# Tuning a nanobody against a DNA-binding phage protein

The target, a DNA-binding phage protein: MTLPDNYRRVLELIPTGSERPITNREIQRITGLSERAIREIVQRLTVSYKIPIGNVRGHNPGYYFPTNDAERFQGMIELDKQVTEEQKRLEVIKYGNLNEQDKYLKGGLV

The starting nanobody, numbered sequentially along its chain: EVQLVESGGGQVETGGSLRLSCQASGSVDEILRDAWFRQRPGKEREFVATIRPKDGSTTYGSSVKGRFTISRDNAKSTVYLQMNSLKPEDTAVYYCYATTLDSKSWGQGTQVTVSS

Predicted complex (target, then binder):
């Protein structure tokens, strides 16, 4: 199976294990790809090519390949947050009161 | 905040079974994920199993897959760990763990001892 060149360039930079992950910024510096392009590539590597890629946030952030059950779980809890925020957005679009913005656009003038 | 209290630990012979419970209280509607971890003597805490309350999906550590089952009673905010075919290597303090958007909570632990 052949990966697109930019996918391979990003994939080759991701380290094994969560001890020293690689940041999006470091990948940008090496590849010249934009932050958004790198996020899209990692998403497609995971969803389309079925490659587990964890993403640690906070103190020692970045992408890594999980090597054990604990490192898999670490990647899962970070993703839980993103999934929850998108589900909240969906609920508002689905059930929110139409014209709710008027409270702020009109109330802000009062 | 979420508070977690484990129960159901004890002593059992090799090949036996135990069922652990974890009762959550406080901001229980905000729980995104529940999990069990264990700490064997002299070792770091290790992942055992996890369940997502929203859809019931489960994931197991490789050393317990096929022998342990995690489940959740959402109405009671209680998480269970059914442990079958227990081995001496399963001897550990078992900890309940839960996450919300902005917090991580651990229980106090319950001891499981599997004798030969």
């Amino acid at each position: 199976m052949t990966l697109p060149d930019n996918y391979r360039r990003v994939l080759e930079l991701i380290p094994t294990g969560s001890e020293r992950p690689i940041t999006n910024r470091e990948i940008q510096r090496i590849t010249g790809l934009s932050e958004r392009a790198i996020r899209e590539i990692v998403q497609r590597l995971t969803v389309s090519y079925k490659i587990p890629i964890g993403n640690v946030r906070g103190h020692n952030p970045g992408y890594y390949f999980p090597t054990n059950d604990a490192e898999r779980f670490q990647g899962m809890i970070e993703l839980d947050k993103q999934v929850t925020e998108e589900q909240k957005r969906l609920e508002v679009i689905k059930y929110g009161n139409l014209n709710e913005q008027d409270k702020y656009l009109k109330g802000g003038l009062v | 905040e979420v508070q977690l209290v484990e129960s159901g630990g004890g002593q059992v012979e090799t090949g036996g079974s135990l069922r652990l419970s974890c009762q959550a209280s406080g901001s229980v509607d905000e729980i995104l994920r529940d999990a069990w971890f264990r700490q064997r003597p002299g070792k770091e805490r290790e992942f055992v199993a996890t369940i997502r309350p929203k859809d019931g999906s489960t994931t197991y550590g490789s050393s317990v897959k096929g022998r342990f089952t995690i489940s959740r009673d959402n109405a009671k905010s209680t998480v269970y760990l059914q442990m079958n075919s227990l081995k001496p290597e399963d001897t550990a303090v078992y900890y309940c763990y839960a996450t919300t958007l902005d917090s991580k909570s651990w229980g106090q632990g319950t001891q499981v001892t599997v004798s030969s």

Every structure here, and every verdict on binding, is computed rather than measured.

## The loops around target Phe73 and Asp80

The first candidate combines Arg33Ile, Asp34Glu, Thr99Val and Lys104Glu in the nanobody. Arg33 lies against target Phe73 and forms a salt bridge with target Asp80, Thr99 and Lys104 graze target Ile77, and Asp34 has no steady contact. Which is predicted to bind more tightly, the candidate or its parent?

Result: The parent. The candidate cannot be placed reliably on the target. Losing the salt bridge may contribute, though no mutation is isolated.

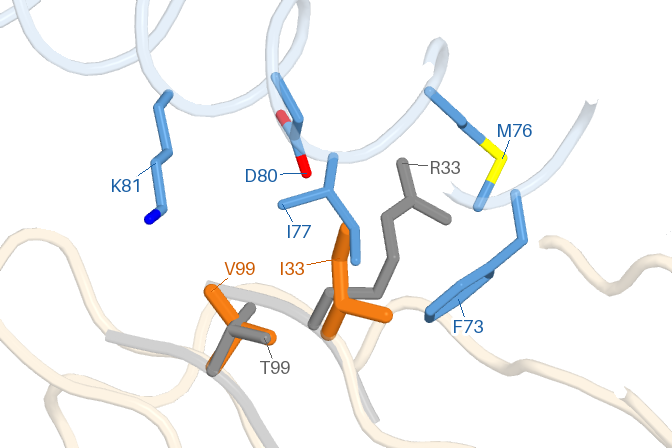
Arg33Ile and Thr99Val near target Phe73, Ile77 and Asp80, with old side chains gray, new ones orange and target residues blue. Throughout, dashed lines are the polar contacts of just the one model drawn; the description keeps to bonds found in a majority of the models.

Next come Thr50Leu, Arg52Met, Thr59Ser and Leu101Met. Thr50 touches target Phe73 and Leu101 meets target Lys81 and Thr84, while Arg52 and Thr59 only brush the surface. Does predicted binding get worse or better?

Result: Much worse. No dependable complex emerges, leaving the cause unclear.

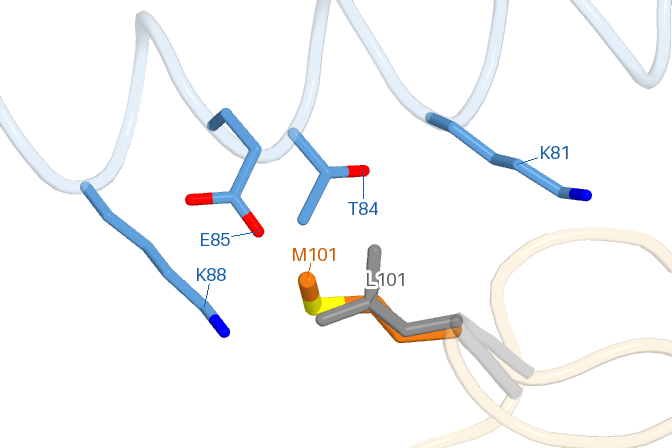
Leu101Met, overlaid on the parent's pose, near target Lys81 and Thr84.

Nanobody Thr59 and Thr99 just reach target Met76 and Ile77, respectively. Do Thr59Ser and Thr99Tyr reduce the predicted affinity?

Result: No, they raise it, and this candidate becomes the parent. Tyr99 nestles against target Phe73, Ile77, Asp80 and Lys81 and hydrogen-bonds to Asp80, while Ser59 makes no lasting contact. The ring plausibly fills space that threonine leaves empty, though the two mutations arrive together.

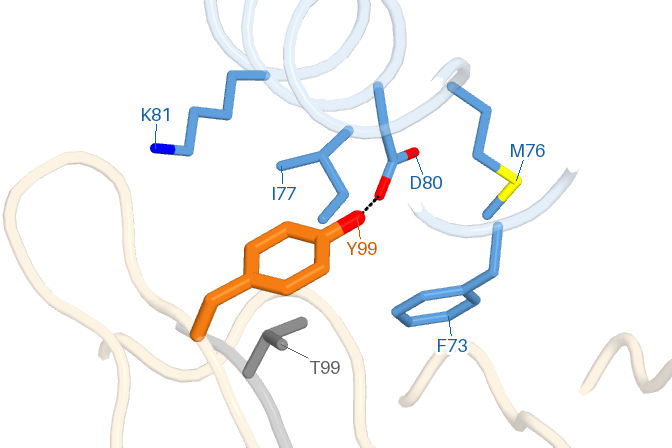
Thr99Tyr among target Phe73, Ile77, Asp80 and Lys81.

Nanobody Leu101 now rests on target Lys81 and Glu85, with a backbone hydrogen bond to Lys81. Is the nanobody expected to be a worse binder after Leu101Ile?

Result: No, it should bind about the same, and the parent stays. Isoleucine keeps those contacts, so either branched shape seems to serve.

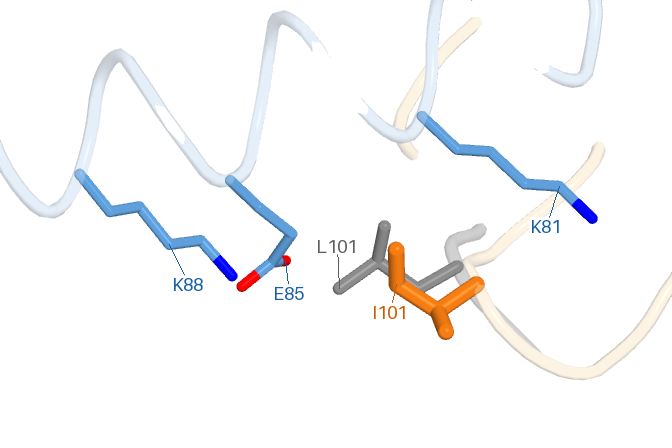
Leu101Ile beside target Lys81 and Glu85.

In CDR2, Arg52 makes a salt bridge with target Asp80 and a hydrogen bond to target Gln87. Does Arg52Tyr strengthen or weaken the modelled complex?

Result: It weakens it greatly. Tyr52 only skims target Asp80, and nanobody Ser62 and Leu101 lose their hydrogen bonds to target Asp69 and Lys81. A rigid, neutral ring probably cannot reproduce arginine's flexible polar reach.

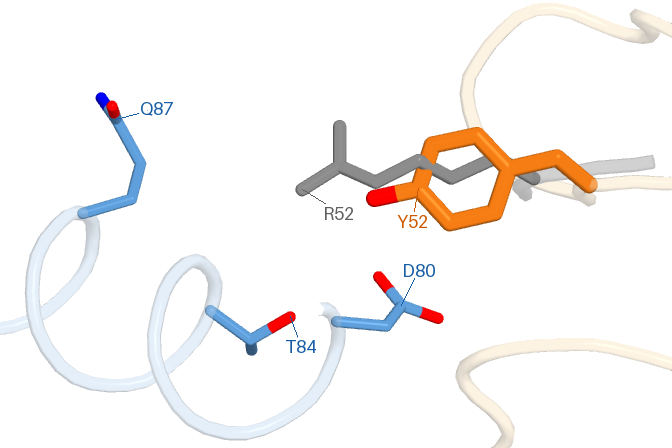
Arg52Tyr facing target Asp80, Thr84 and Gln87.

In CDR3, Tyr97 leans on target Phe73. Compare Tyr97Val with the parent: which is predicted to bind more tightly?

Result: The parent does. Val97 has no steady contact, and nanobody Tyr99 loses its hold on target Asp80. Extra packing elsewhere in the nanobody, at Arg33 and Leu101, apparently cannot make up for the missing ring.

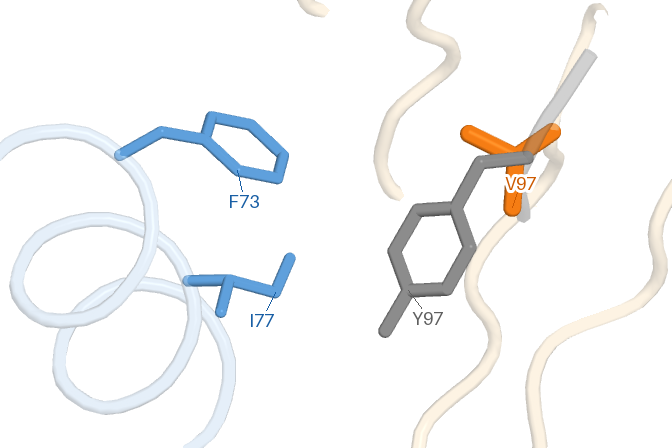
Tyr97Val near target Phe73 and Ile77.

## CDR1 and its neighbors along the helix

This candidate carries Leu32Asn, Arg33His, Thr50Ser and Tyr99Phe. Leu32 touches target Lys81 and Thr84. The other three meet target Phe73, with Arg33 and Tyr99 also bonding to target Asp80. Does predicted binding get worse or better?

Result: Far worse, with no trustworthy placement. Phenylalanine lacks tyrosine's hydroxyl and histidine is mostly neutral, so target Asp80 may be left short of partners.

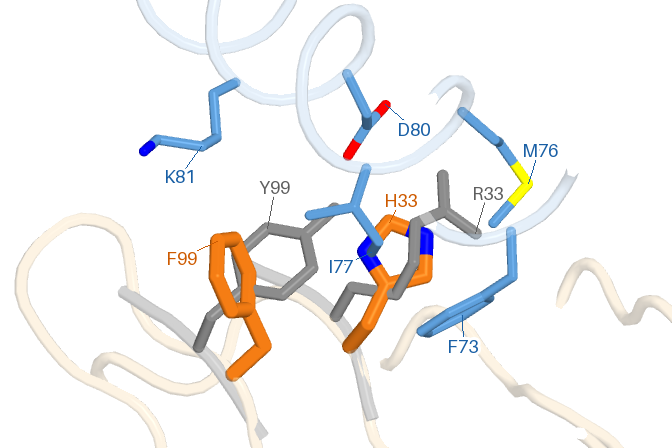
Tyr99Phe and Arg33His around target Phe73 and Asp80.

Does Leu32Ile, at the position touching target Lys81 and Thr84, reduce the computed affinity?

Result: No, it raises it, and the mutation is carried forward. Ile32 touches the same residues, while nanobody Arg52 gains a hydrogen bond to target Thr84 and nanobody Lys54 settles against target Gln87. The different branching may subtly improve how the loops sit.

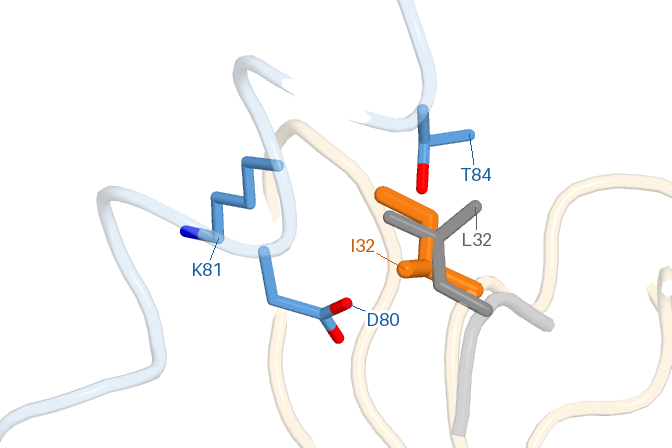
Leu32Ile beside target Asp80, Lys81 and Thr84.

Ile32Asp and Arg33Lys alter both that position and the arginine spanning target Phe73, Met76 and Asp80. Do they strengthen or weaken the predicted complex?

Result: They weaken it severely, and its geometry becomes uncertain. Aspartate puts a charge at a packing position, and lysine lacks arginine's broad hydrogen-bonding head. Either could be costly.

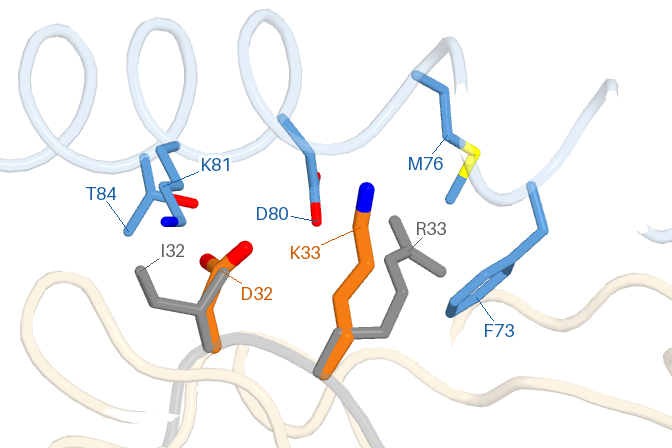
Arg33Lys and Ile32Asp, overlaid on the parent's pose, near target Phe73, Asp80 and Thr84.

Nanobody Arg33 and Tyr99 each engage target Phe73 and Asp80. Is predicted binding poorer after Arg33Trp and Tyr99Thr?

Result: Yes, much poorer, with no convincing bound arrangement. Removing a charge and shrinking a well-packed side chain likely disrupts the center of the interface.

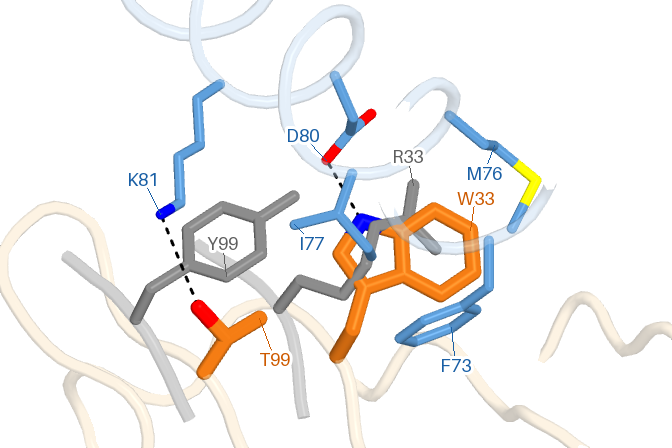
Tyr99Thr and Arg33Trp near target Phe73, Ile77 and Asp80.

Now take Ile32Thr, Ala35Gly, Arg52Tyr and Tyr99Arg. Ala35 and Tyr99 contact target Phe73, Ile32 and Arg52 contact target Thr84, and Arg52 and Tyr99 bond to target Asp80. Is the candidate or the parent expected to bind more tightly?

Result: The parent, by a wide margin. The candidate finds no reliable position. Arg52Tyr is already damaging alone, and the others may add to the loss.

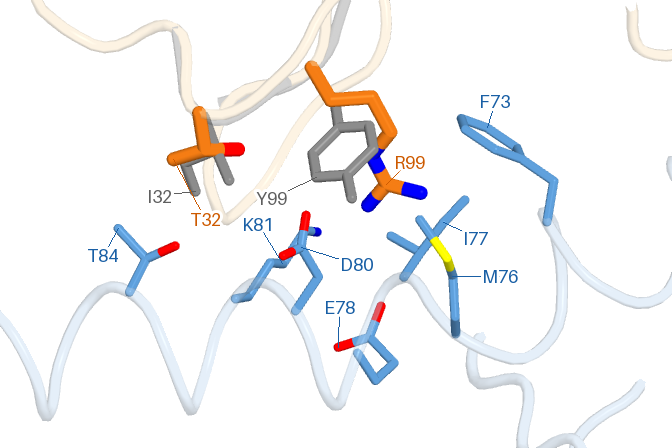
Tyr99Arg and Ile32Thr, overlaid on the parent's pose, near target Asp80, Lys81 and Thr84.

## The Glu91 edge and the Phe73 patch of the target

Nanobody Lys54 lies along target Gln87 and forms a salt bridge with target Glu91. Does predicted binding get worse or better with Lys54Ser?

Result: Most likely neither, so the parent is kept. Ser54 only brushes target Gln87. The lost bridge may be worth little because water competes for charges at an interface's edge.

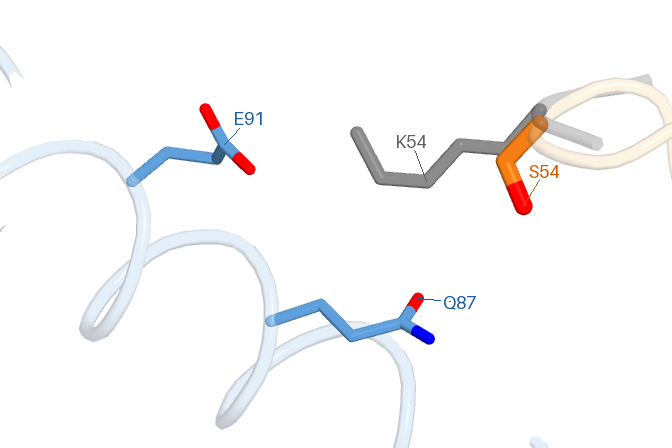
Lys54Ser beside target Gln87 and Glu91.

Nanobody Ala35 sets its methyl group against target Phe73. Does Ala35Leu reduce the modelled affinity?

Result: Yes, sharply, and the binding mode is no longer clear. There is probably too little room for leucine, however well its greasy character matches the ring.

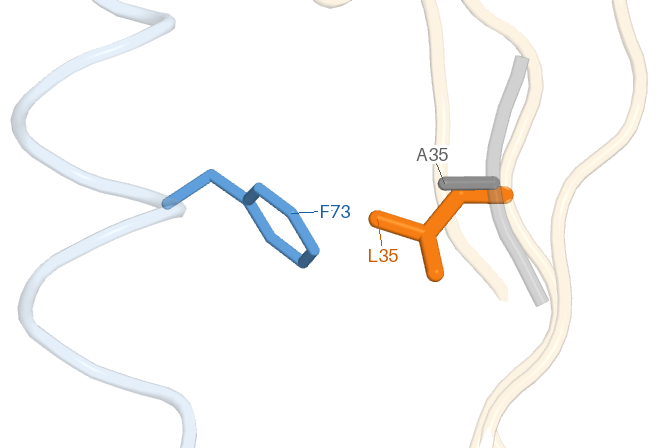
Ala35Leu next to target Phe73.

Arg33Asn, Lys54Asn, Tyr97Leu and Tyr99Leu replace three residues touching target Phe73, plus the lysine paired with target Glu91. Is this nanobody predicted to be a worse binder than its parent?

Result: Yes, far worse. Without a credible complex the explanation is tentative, but two rings and two partners of target Asp80 are replaced at once.

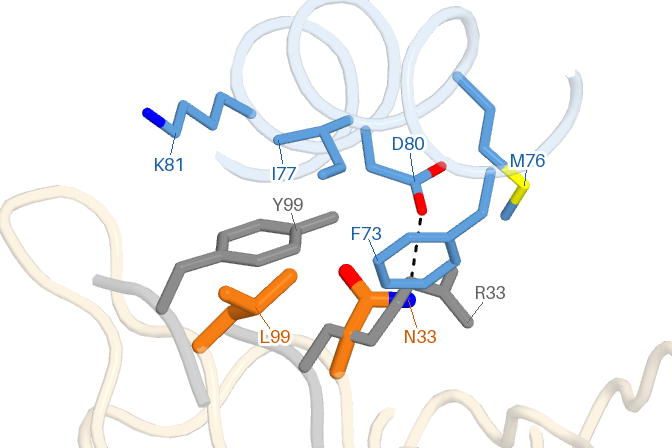
Tyr99Leu and Arg33Asn around target Phe73 and Asp80.

Tyr97Leu alone swaps a ring touching target Phe73 for an aliphatic side chain. Does it strengthen or weaken the computed complex?

Result: It weakens it greatly. Leu97 still reaches target Phe73, but nanobody Tyr99 lets go of target Asp80, and nanobody Arg52 loses its hydrogen bond to target Thr84. Since valine also disturbs Tyr99, the ring at 97 may help position that neighbor.

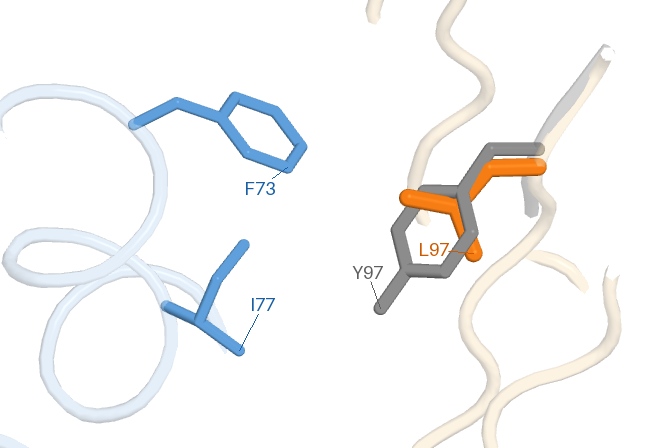
Tyr97Leu near target Phe73 and Ile77.

## The helix face around target Lys81

Consider Arg33Gln, Lys54Arg, Tyr99Asp and Leu101Ile. Arg33 and Tyr99 bond to target Asp80, Lys54 pairs with target Glu91, and Leu101 rests on target Lys81 and Glu85. Which has the tighter predicted binding, candidate or parent?

Result: The parent, by far. The candidate's placement is unresolved. Removing a positive charge and adding a negative one near target Asp80 plausibly creates repulsion.

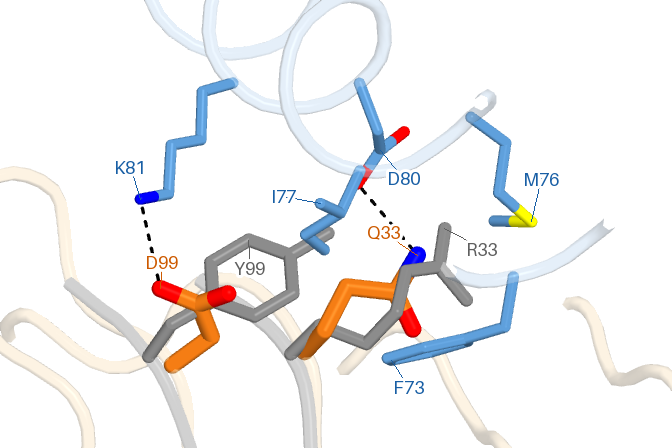
Tyr99Asp and Arg33Gln near target Phe73, Asp80 and Lys81.

Another candidate combines Asp34Glu, Lys54Phe, Leu101Ile and Ser103Asp. Lys54 meets target Gln87 and Glu91, Leu101 meets target Lys81 and Glu85, and the other two have no steady contact. Does predicted binding get worse or better?

Result: Better, most likely, and all four mutations pass into the new parent. Phe54 spreads across target Gln87, Lys88 and Glu91, Ile101 keeps leucine's contacts, and Glu34 and Asp103 remain unengaged. Target Asp80 loses its salt bridge with nanobody Arg52 and its packing with Tyr99, though Tyr99's hydrogen bond survives. The new ring may profit from the carbon stems of those long polar side chains, but its contribution is not isolated.

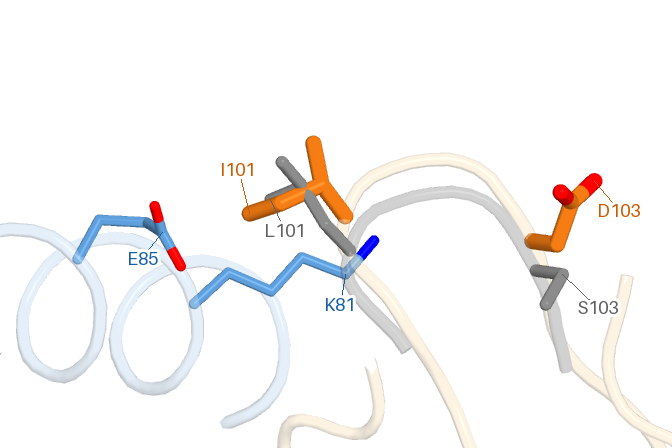
Leu101Ile and Ser103Asp with target Lys81 and Glu85.

Nanobody Asp29 grazes target Lys88, while Ala35, Tyr97 and Tyr99 sit against target Phe73. Do Asp29Ile, Ala35Phe, Tyr97Lys and Tyr99Lys reduce the expected affinity?

Result: Yes, drastically, and no reliable pose is found. Crowding at 35 and two new charges beside a hydrophobic patch are both plausible causes.

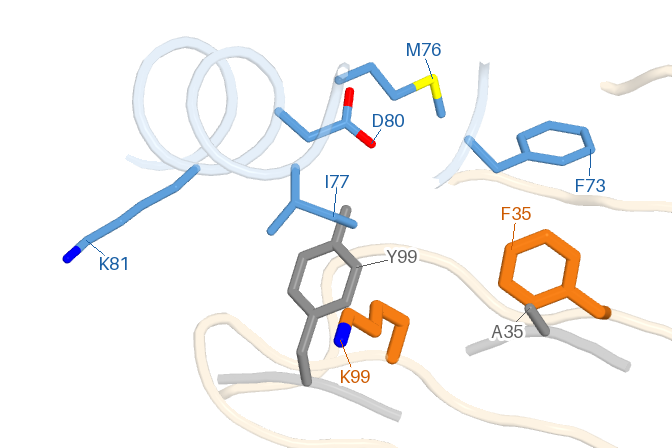
Tyr99Lys and Ala35Phe around target Phe73 and Ile77.

Nanobody Tyr99 covers target Phe73, Ile77 and Lys81 and hydrogen-bonds to target Asp80. Is the nanobody predicted to be a worse binder after Tyr99Thr?

Result: Yes, much worse. Thr99 hardly reaches target Ile77 and Lys81. Nanobody Ile101 stops packing against that lysine, although neighboring Thr100 gains a backbone hydrogen bond to it. This single reversal supports tyrosine as the source of the earlier gain alongside Thr59Ser.

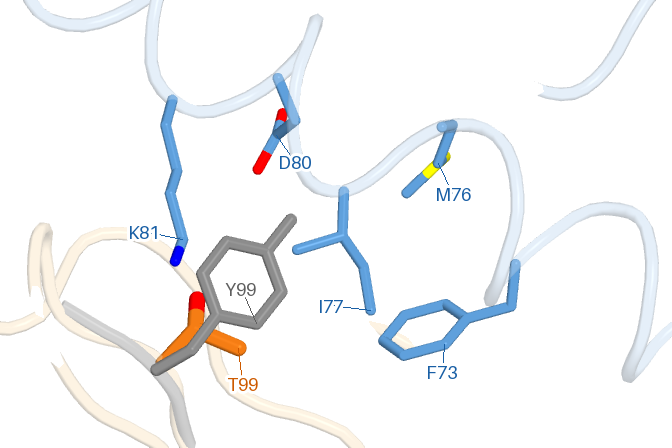
Tyr99Thr among target Phe73, Ile77, Asp80 and Lys81.

## The whole interface

The best design carries Leu32Ile, Asp34Glu, Lys54Phe, Thr59Ser, Thr99Tyr, Leu101Ile and Ser103Asp. It is predicted to bind far better than the starting nanobody, with a confidently modelled interface.

Its sequence: EVQLVESGGGQVETGGSLRLSCQASGSVDEIIREAWFRQRPGKEREFVATIRPFDGSTSYGSSVKGRFTISRDNAKSTVYLQMNSLKPEDTAVYYCYAYTIDDKSWGQGTQVTVSS

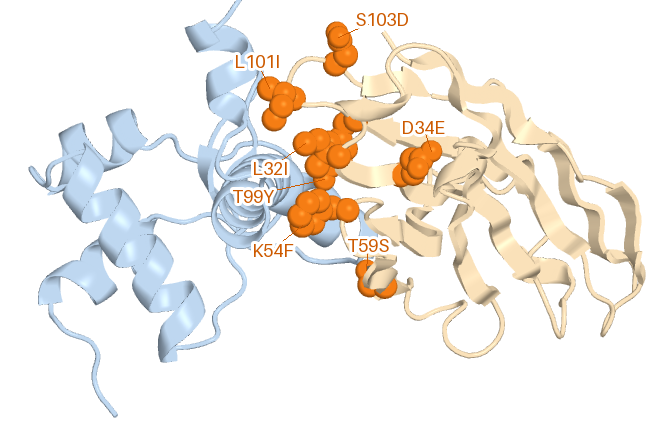
The final complex, with the target pale blue, the nanobody pale orange and side chains that differ from the start as orange spheres.

The predictions favor a snug enclosure for target Phe73, built from nanobody Arg33, Ala35, Phe37, Phe47, Thr50, Tyr97 and Tyr99. They prefer a small side chain at 35 and tyrosine at both 97 and 99. Polar contacts complete the fit: Arg33 and Tyr99 bond to target Asp80, Arg52 to target Thr84, and Ser62 to target Asp69. Arg33 looks worth keeping, although it is never mutated alone.

Further along the helix, the models favor isoleucine over leucine at nanobody position 32 and accept either at 101. Position 54 needs no charge, and carries phenylalanine in the best design. The changes that the predictions most clearly disfavor are added bulk at 35, tyrosine in place of Arg52, and smaller, nonaromatic side chains at 97 or 99. New charges at 32, 97 or 99 also look risky, though that evidence comes only from combined mutations.